The target is a Fur family transcriptional regulator from Azonexaceae, possibly one domain of the full protein. Its binding site is largely helical, bordered by strands and loops, and mixes aromatic, aliphatic and charged side chains.

Target sequence: MIPDSCDETAVLDRAEASCRQRGASLTAIRREVLALLHRAPKGIKAYDLLEQIRHTRGNASPPTVYRALDFLIEQGLAHRIGRMNLFVACRHGKHSAPSLFLVCPKCNGVTELEDAAVVSSLYASLAATGHRLDSPEVEISAICPQCAAA

The starting design is a 65-residue minibinder: SNIEEEIIRELKNIMRFSDEYDFVIAYLQYLLHEYPDDPDIVRFLRRLIRIARRLRRRQRRRQRQ

Folding the sequences together gives this model.
């Protein structure tokens, strides 16, 4: 059973309003992809997204999925975890750059670290050494609690 | 041909976005259904699928080592 669909609808409606304010459109397919990302908090691969989309759109093409993901990332609604080729929904919505992702090397699980103090310290250290982030995502390899207890 | 060049361009875009060969192979298989009556394009696509499957096997072996 899908948890509270009213919460999912509210998240998607807010994302749609945000896109409209920027002069863009969260089309039906883009909205559907974003919904699937929210249902996969540990991330999902593009191929698995395609297979799930095809349950409702039997003729969905890989370019349709790829372009929807590209749009969502451009809008700050999704992130690509390059180490694992996974896509995740952005949990804090906007204006948080960089996004910090904990990627477990044992189970490949992804957790977003939402901590403004850590982000501020990271920026301070980068500035002190003359470095600048070239990506809105920072991936950190860290063993998750489940794998650490095994 | 112009179609082959467009396919290569789109593959480059996909590969920059994601290097998962399952998705690349799915795209190429989709294109086989879009060009069923063009034997040159079908041959081109089947060759690319073979290459992609070989690269996927190499990638999987390296990940296990």
């Amino acid at each position: 059973m899908i948890p509270d669909s009213c919460d999912e609808t509210a998240v998607l409606d807010r994302a749609e309003a945000s896109c409209r304010q920027r002069g863009a459109s969260l089309t039906a397919i883009r909205r559907e992809v974003l919904a699937l990302l929210h249902r996969a908090p540990k991330g999902i691969k593009a191929y698995d997204l395609l297979e799930q989309i095809r349950h409702t759109r039997g003729n969905a093409s890989p370019p349709t999925v790829y372009r929807a993901l590209d749009f969502l990332i451009e809008q700050g609604l999704a992130h690509r975890i390059g180490r694992m080729n996974l896509f995740v929904a952005c949990r804090h919505g906007k204006h948080s750059a960089p996004s910090l992702f904990l990627v477990c090397p044992k189970c490949n699980g992804v957790t977003e670290l939402e901590d403004a103090a850590v982000v501020s310290s990271l920026y301070a250290s980068l500035a002190a050494t003359g470095h600048r982030l070239d990506s809105p995502e920072v991936e950190i390899s860290a063993i998750c609690p489940q794998c650490a207890a095994a | 041909s112009n179609i082959e060049e467009e396919i290569i361009r789109e593959l480059k875009n996909i590969m920059r976005f994601s290097d998962e060969y399952d998705f690349v192979i799915a795209y190429l298989q989709y294109l086989l259904h879009e060009y069923p009556d063009d034997p040159d394009i079908v041959r081109f696509l089947r060759r690319l699928i073979r290459i992609a499957r070989r690269l996927r096997r190499r990638q999987r072996r390296r990940q296990r080592q």

The binder's first helix lies by target Tyr66, its following loop runs past Asn85 and Ala46, and its second helix covers Tyr47, Pro62 and Pro63. Every structure and outcome here reflects a model's prediction of the interface, with nothing measured in a laboratory. Each variant is made from, and compared with, the best design so far, called the baseline. Edited positions always belong to the binder.

## Variant 1: Ala26Lys

As long as Ala26Lys is included, the binder is predicted to fall far short of the baseline. Ala26, in the second helix, rests against target Tyr47. With lysine the binder cannot be placed reliably, perhaps because a long, charged side chain does not fit where a methyl group sits. The baseline stays.

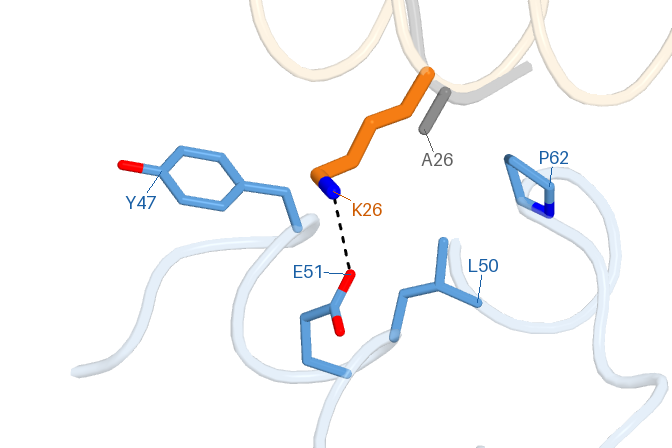
Ala26Lys near target Tyr47, Leu50, Glu51 and Pro62, with the old side chain gray, the new one orange and target residues blue. These views use one predicted model apiece and draw its polar contacts as dashes; some don't hold up in repeat predictions, and the text doesn't count them.

## Variant 2: Ile14Phe/Tyr27Ile

With Ile14Phe/Tyr27Ile, the modelled association with the target seems to deteriorate. Ile14, in the first helix, only grazes target Tyr66, while Tyr27, in the second, lies against Pro62 and Pro63. The variant's position on the target is uncertain. Aromatic rings pair well with proline, so losing Tyr27 may hurt, but the bulk of Phe14 could equally be responsible. Neither edit is kept.

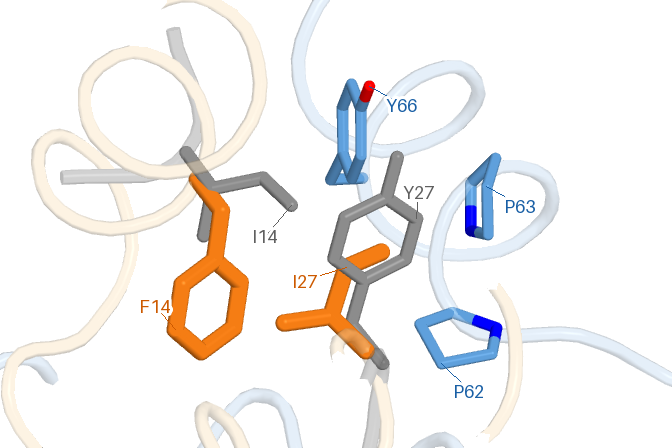
Ile14Phe/Tyr27Ile beside target Pro62, Pro63 and Tyr66.

## Variant 3: Phe17Leu

As a result of Phe17Leu, predicted affinity increases. Phe17, in the first helix, touches target Tyr66, Leu69, Asp70, Ile73 and Phe87. Leucine gives up Asp70 and Ile73 but keeps the others, along with a backbone hydrogen bond to Arg80. The smaller hydrophobic side chain may settle more comfortably, although the contacts alone do not explain the gain. Leu17 enters the baseline.

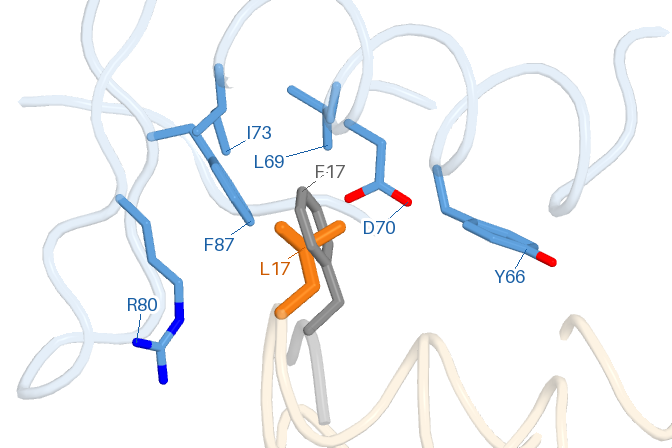
Phe17Leu among target Tyr66, Leu69, Asp70, Ile73, Arg80 and Phe87.

## Variant 4: Glu10Asn/Arg16Gly

In the Glu10Asn/Arg16Gly variant, computed recognition of the target is far poorer. In the first helix, Glu10 touches and hydrogen-bonds to target Tyr66 and forms a salt bridge with Arg67, while Arg16 makes a backbone hydrogen bond to Arg80. No dependable binding arrangement emerges after the edits. Asparagine cannot form the salt bridge and glycine tends to loosen helices, so either could contribute. Both are dropped.

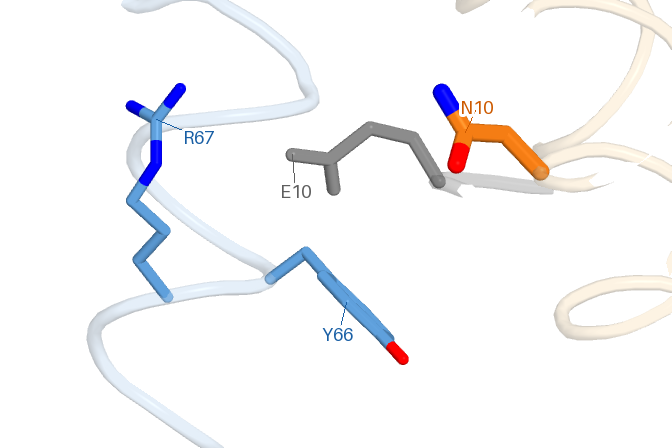
Glu10Asn beside target Tyr66 and Arg67.

## Variant 5: Asp19Gln/Glu20Lys

Bearing Asp19Gln/Glu20Lys, the binder is expected to bind much less strongly. In the baseline loop, Asp19 hydrogen-bonds to target Asn85. Glu20 leans on Lys45 and Tyr47 and hydrogen-bonds to the backbone of Ala46 and Tyr47. The variant has no trustworthy placement. Lysine cannot accept hydrogen bonds from backbone amides and would bring positive charge near Lys45, a plausible cause that is not separated from Gln19. The baseline stays.

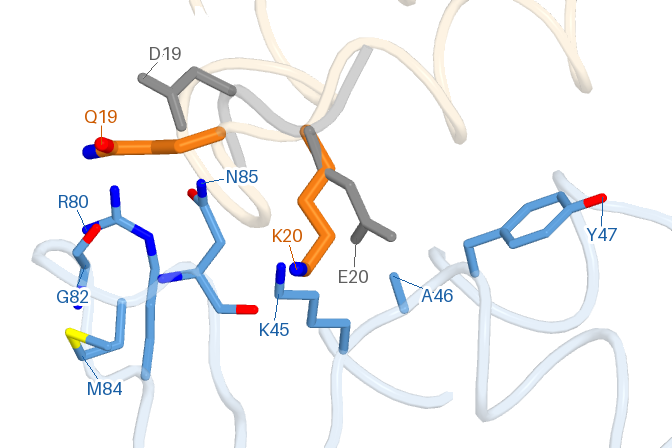
Asp19Gln/Glu20Lys, laid onto the earlier design's pose, near target Lys45, Ala46, Tyr47 and Asn85.

## Variant 6: Glu20Lys/Phe23Tyr

As long as Glu20Lys/Phe23Tyr is included, the binder is predicted to underperform the baseline badly. Phe23, in the second helix, nestles among target Ala46, Tyr47, Pro62, Val65 and Tyr66. Again the model cannot settle on a complex. Suspicion falls on Lys20, shared with the previous variant, though a new hydroxyl in this hydrophobic pocket may also be costly. Neither edit is kept.

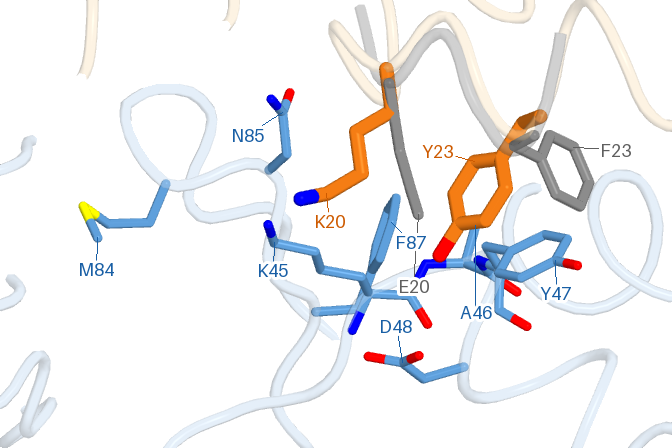
Glu20Lys/Phe23Tyr, laid onto the earlier design's pose, near target Lys45, Ala46, Tyr47 and Phe87.

## Variant 7: Ser18Gln

With Ser18Gln, the predicted association seems to weaken. Loop residue Ser18 hydrogen-bonds to target Asn85 and touches Phe87, and glutamine keeps only the Phe87 contact. Elsewhere, Glu10 loses its hydrogen bond to Tyr66, Asp19 loses one to Asn85, and Leu17 leaves Phe87. The longer side chain apparently unsettles this version of the loop, and it is not adopted.

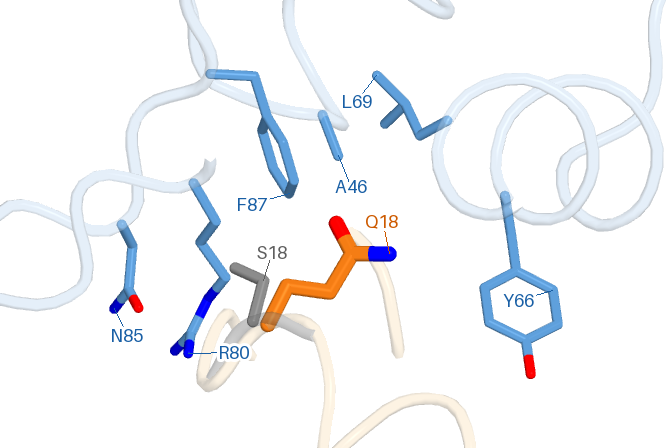
Ser18Gln near target Tyr66, Arg80, Asn85 and Phe87.

## Variant 8: Glu10Asp/Glu20Asp

As a result of Glu10Asp/Glu20Asp, predicted affinity roughly holds. Both acids become shorter. Asp10 merely brushes target Tyr66, without the hydrogen bond or the Arg67 salt bridge. Asp20 stops leaning on Lys45 and Tyr47 but still bonds to the backbone of Ala46 and Tyr47, so either acid can reach it. A loss at one position might mask a gain at the other. The baseline is unchanged.

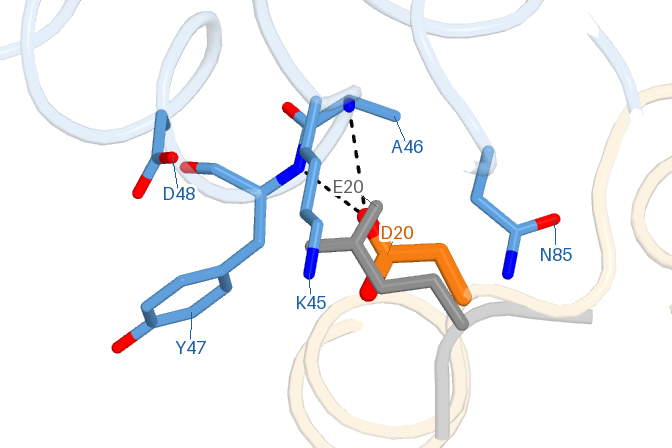
Glu20Asp beside target Lys45, Ala46 and Tyr47.

## Variant 9: Phe23Met/Tyr30Thr

In the Phe23Met/Tyr30Thr variant, modelled recognition is poorer. Met23 keeps target Ala46, Pro62 and Val65 and adds Leu50, but loses Tyr47 and Tyr66. Further along the second helix, Tyr30 covers Ser61, Pro62 and Pro63, whereas threonine only skims Arg54, Ser61 and Pro62. The loop also loses Asp19's bonds to Asn85. New contacts, Asn13 with Tyr66 and a Glu20 salt bridge with Lys45, apparently cannot make up for the missing rings. Both edits are dropped.

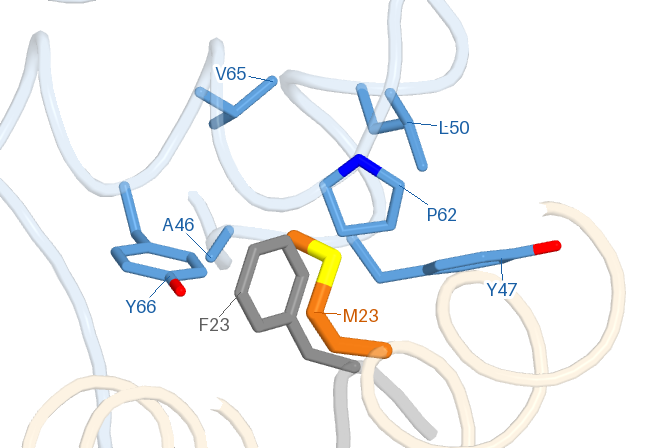
Phe23Met among target Ala46, Tyr47, Leu50, Pro62, Val65 and Tyr66.

## Variant 10: Glu10Trp/Asp19Ser

Bearing Glu10Trp/Asp19Ser, the binder is expected to bind less strongly. Ser19 reproduces aspartate's hydrogen bonds to target Asn85, while Trp10 finds no lasting contact to replace those with Tyr66 and Arg67. This points toward position 10 without isolating it. The baseline stays.

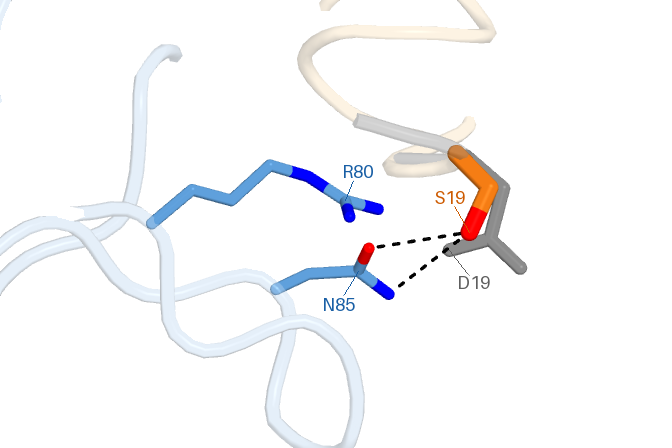
Asp19Ser beside target Arg80 and Asn85.

## Variant 11: Glu20Gln

As long as Glu20Gln is included, the binder is predicted to trail the baseline by a wide margin. Glutamine is nearly the shape of glutamate, yet the complex becomes uncertain. Since aspartate is tolerated and both lysine variants fare badly, negative charge is probably what suits the backbone of target Ala46 and Tyr47, next to Lys45. Glu20 is retained.

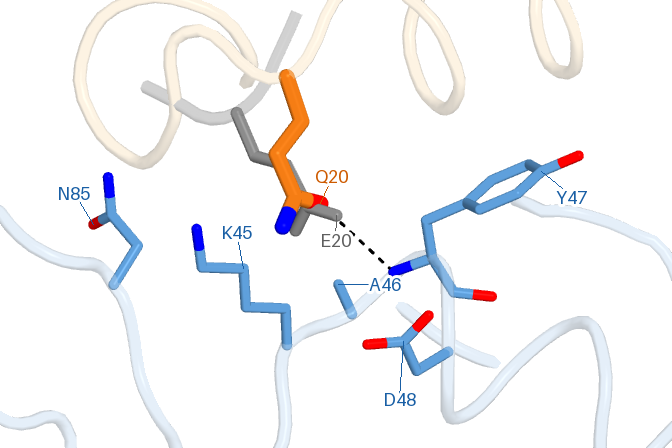
Glu20Gln beside target Lys45, Ala46 and Tyr47.

## Variant 12: Glu20Asp/Tyr30Trp

With Glu20Asp/Tyr30Trp, the computed association seems to improve greatly. Asp20 again keeps the bonds to the target backbone at Ala46 and Tyr47 while shedding glutamate's other contacts, and Asp19 loses a hydrogen bond to Asn85. Trp30 meets the same Ser61, Pro62 and Pro63 as tyrosine. Its broader ring may cover them better, but neither edit is tested alone, so the credit cannot be divided. Both enter the baseline.

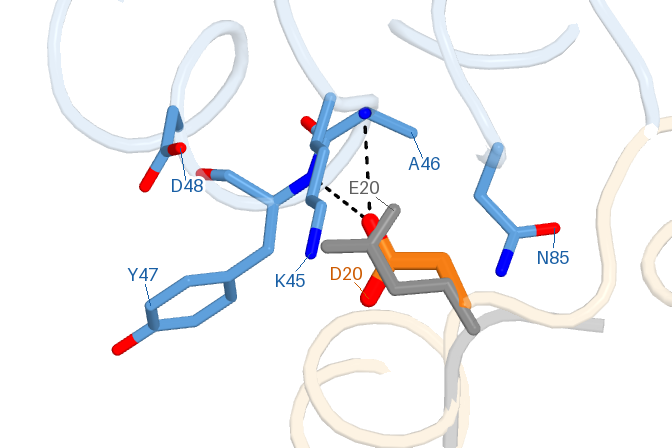
Glu20Asp next to target Lys45, Ala46, Tyr47 and Asn85.

## Variant 13: Gln59Lys

As a result of Gln59Lys, predicted affinity decreases. Either side chain at this third-helix position makes only glancing contact with target Asn85. Asp19 regains its hydrogen bond to Asn85, but Glu10 loses its hydrogen bond and packing with Tyr66. The local contacts do not explain this distant change. Gln59 is retained.

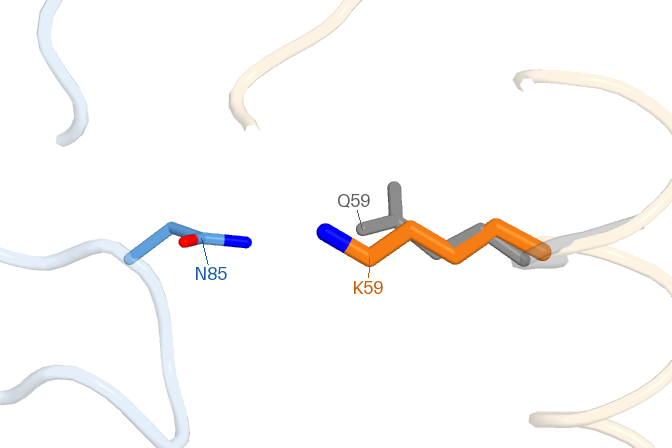
Gln59Lys near target Asn85.

## Variant 14: Glu10Asp

In the Glu10Asp variant, predicted recognition is poorer. Aspartate makes no stable contact with the target, losing both Tyr66 and Arg67. Charge alone therefore seems insufficient, and glutamate's extra reach appears to matter. Asp20 may have offset this loss in variant 8, though the baseline differed then. Glu10 stays.

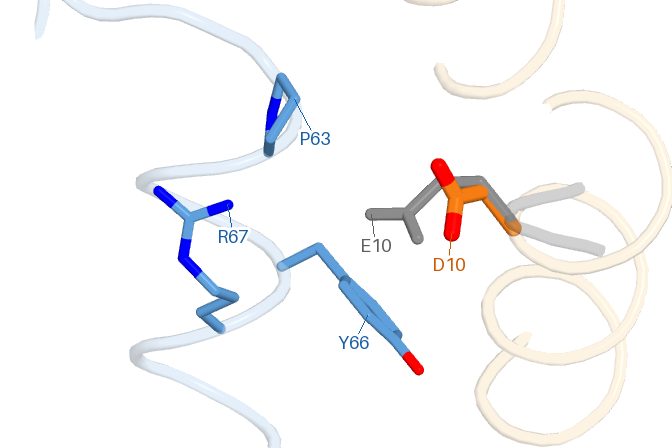
Glu10Asp near target Pro63, Tyr66 and Arg67.

## Variant 15: Ser18Gln/Asp19Ile

Bearing Ser18Gln/Asp19Ile, the binder is expected to bind more strongly. Position 18 moves from target Phe87 to Gly82 and takes over the backbone hydrogen bond to Asn85 from position 19. Ile19 now sits against Ala46, Tyr66 and Phe87. The backbone bond to Arg80 passes from Leu17 to Arg16, Asp20 gains contact with Lys45 and Asn85, and Glu10 and Leu17 stop packing against Tyr66.

The loop appears to rearrange so that isoleucine fills a hydrophobic patch. Ser18Gln alone was unfavorable on an earlier baseline, which suggests that its value depends on its neighbors. Both edits enter the baseline.

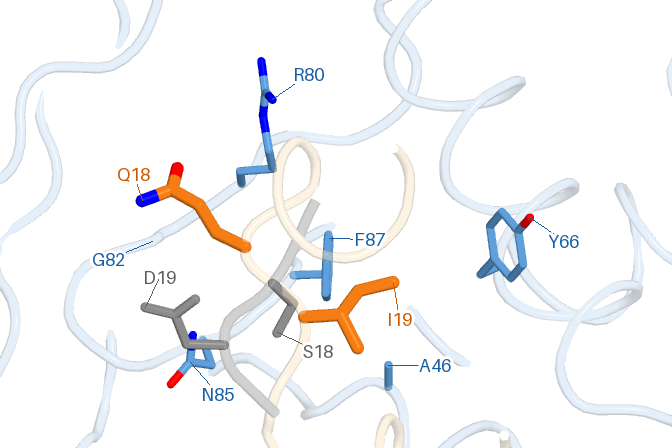
Ser18Gln/Asp19Ile among target Ala46, Tyr66, Arg80, Gly82, Asn85 and Phe87.

## Variant 16: Glu10Leu

As long as Glu10Leu is included, the binder is predicted to perform far below the baseline. Leucine can supply neither the hydrogen bond to target Tyr66 nor the salt bridge with Arg67, and it makes no persistent contact. Nearby contacts shift too: the Arg80 bond moves from Arg16 to Ile14, Leu17 leaves Asp70, and Gln18 trades Gly82 for Met84. Glu10 may thus help position the first helix, and it is retained.

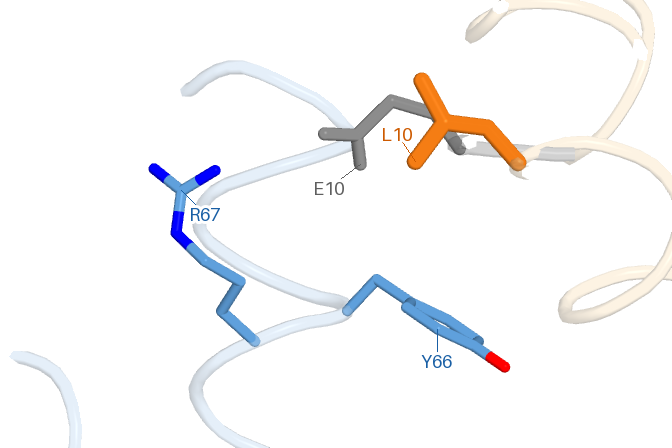
Glu10Leu beside target Tyr66 and Arg67.

## Variant 17: Gln18Tyr/Asp22Gly

With Gln18Tyr/Asp22Gly, the modelled association seems to deteriorate. Tyr18 keeps the contacts with target Gly82 and Asn85 and adds Arg80, but Arg16 loses its backbone bond to Arg80. Asp22 rests against Tyr47, which glycine hardly reaches, and glycine may also destabilize the second helix. Either edit could be responsible, and neither is kept.

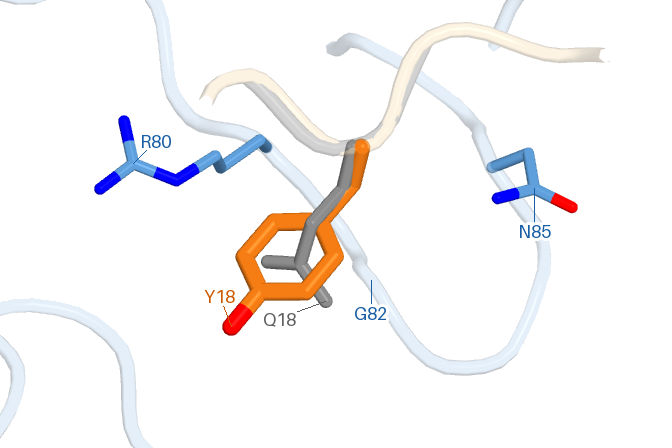
Gln18Tyr beside target Arg80, Gly82 and Asn85.

## What the predictions favor

The best design overall is variant 15, carrying Phe17Leu/Ser18Gln/Asp19Ile/Glu20Asp/Tyr30Trp. It is predicted to bind far better than the starting design, with a confidently modelled interface.

Final sequence: SNIEEEIIRELKNIMRLQIDYDFVIAYLQWLLHEYPDDPDIVRFLRRLIRIARRLRRRQRRRQRQ

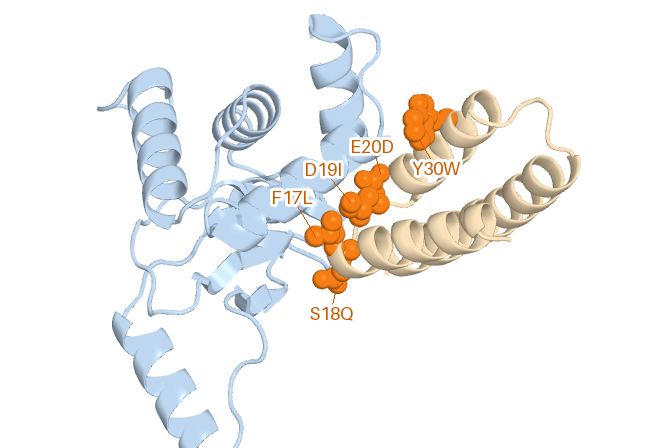
The final complex, with the target pale blue, the binder pale orange and side chains that differ from the start as orange spheres.

The predictions favor two acidic anchors on the binder: glutamate at position 10, long enough to reach target Tyr66 and Arg67, and aspartate or glutamate at 20, facing the backbone of Ala46 and Tyr47. Between them, leucine is preferred to phenylalanine at 17, and Gln18 with Ile19 places a hydrophobic side chain against target Ala46, Tyr66 and Phe87.

On the second helix, they favor a small Ala26 against target Tyr47, Phe23 in the neighboring hydrophobic pocket, and Tyr27 and Trp30 over Pro62 and Pro63, although the evidence for these rings comes from paired edits. The changes to avoid are shortening or neutralizing Glu10, removing the negative charge at 20, placing lysine at 26 or 59, and, less certainly, stripping out the aromatic rings or putting glycine in the helices.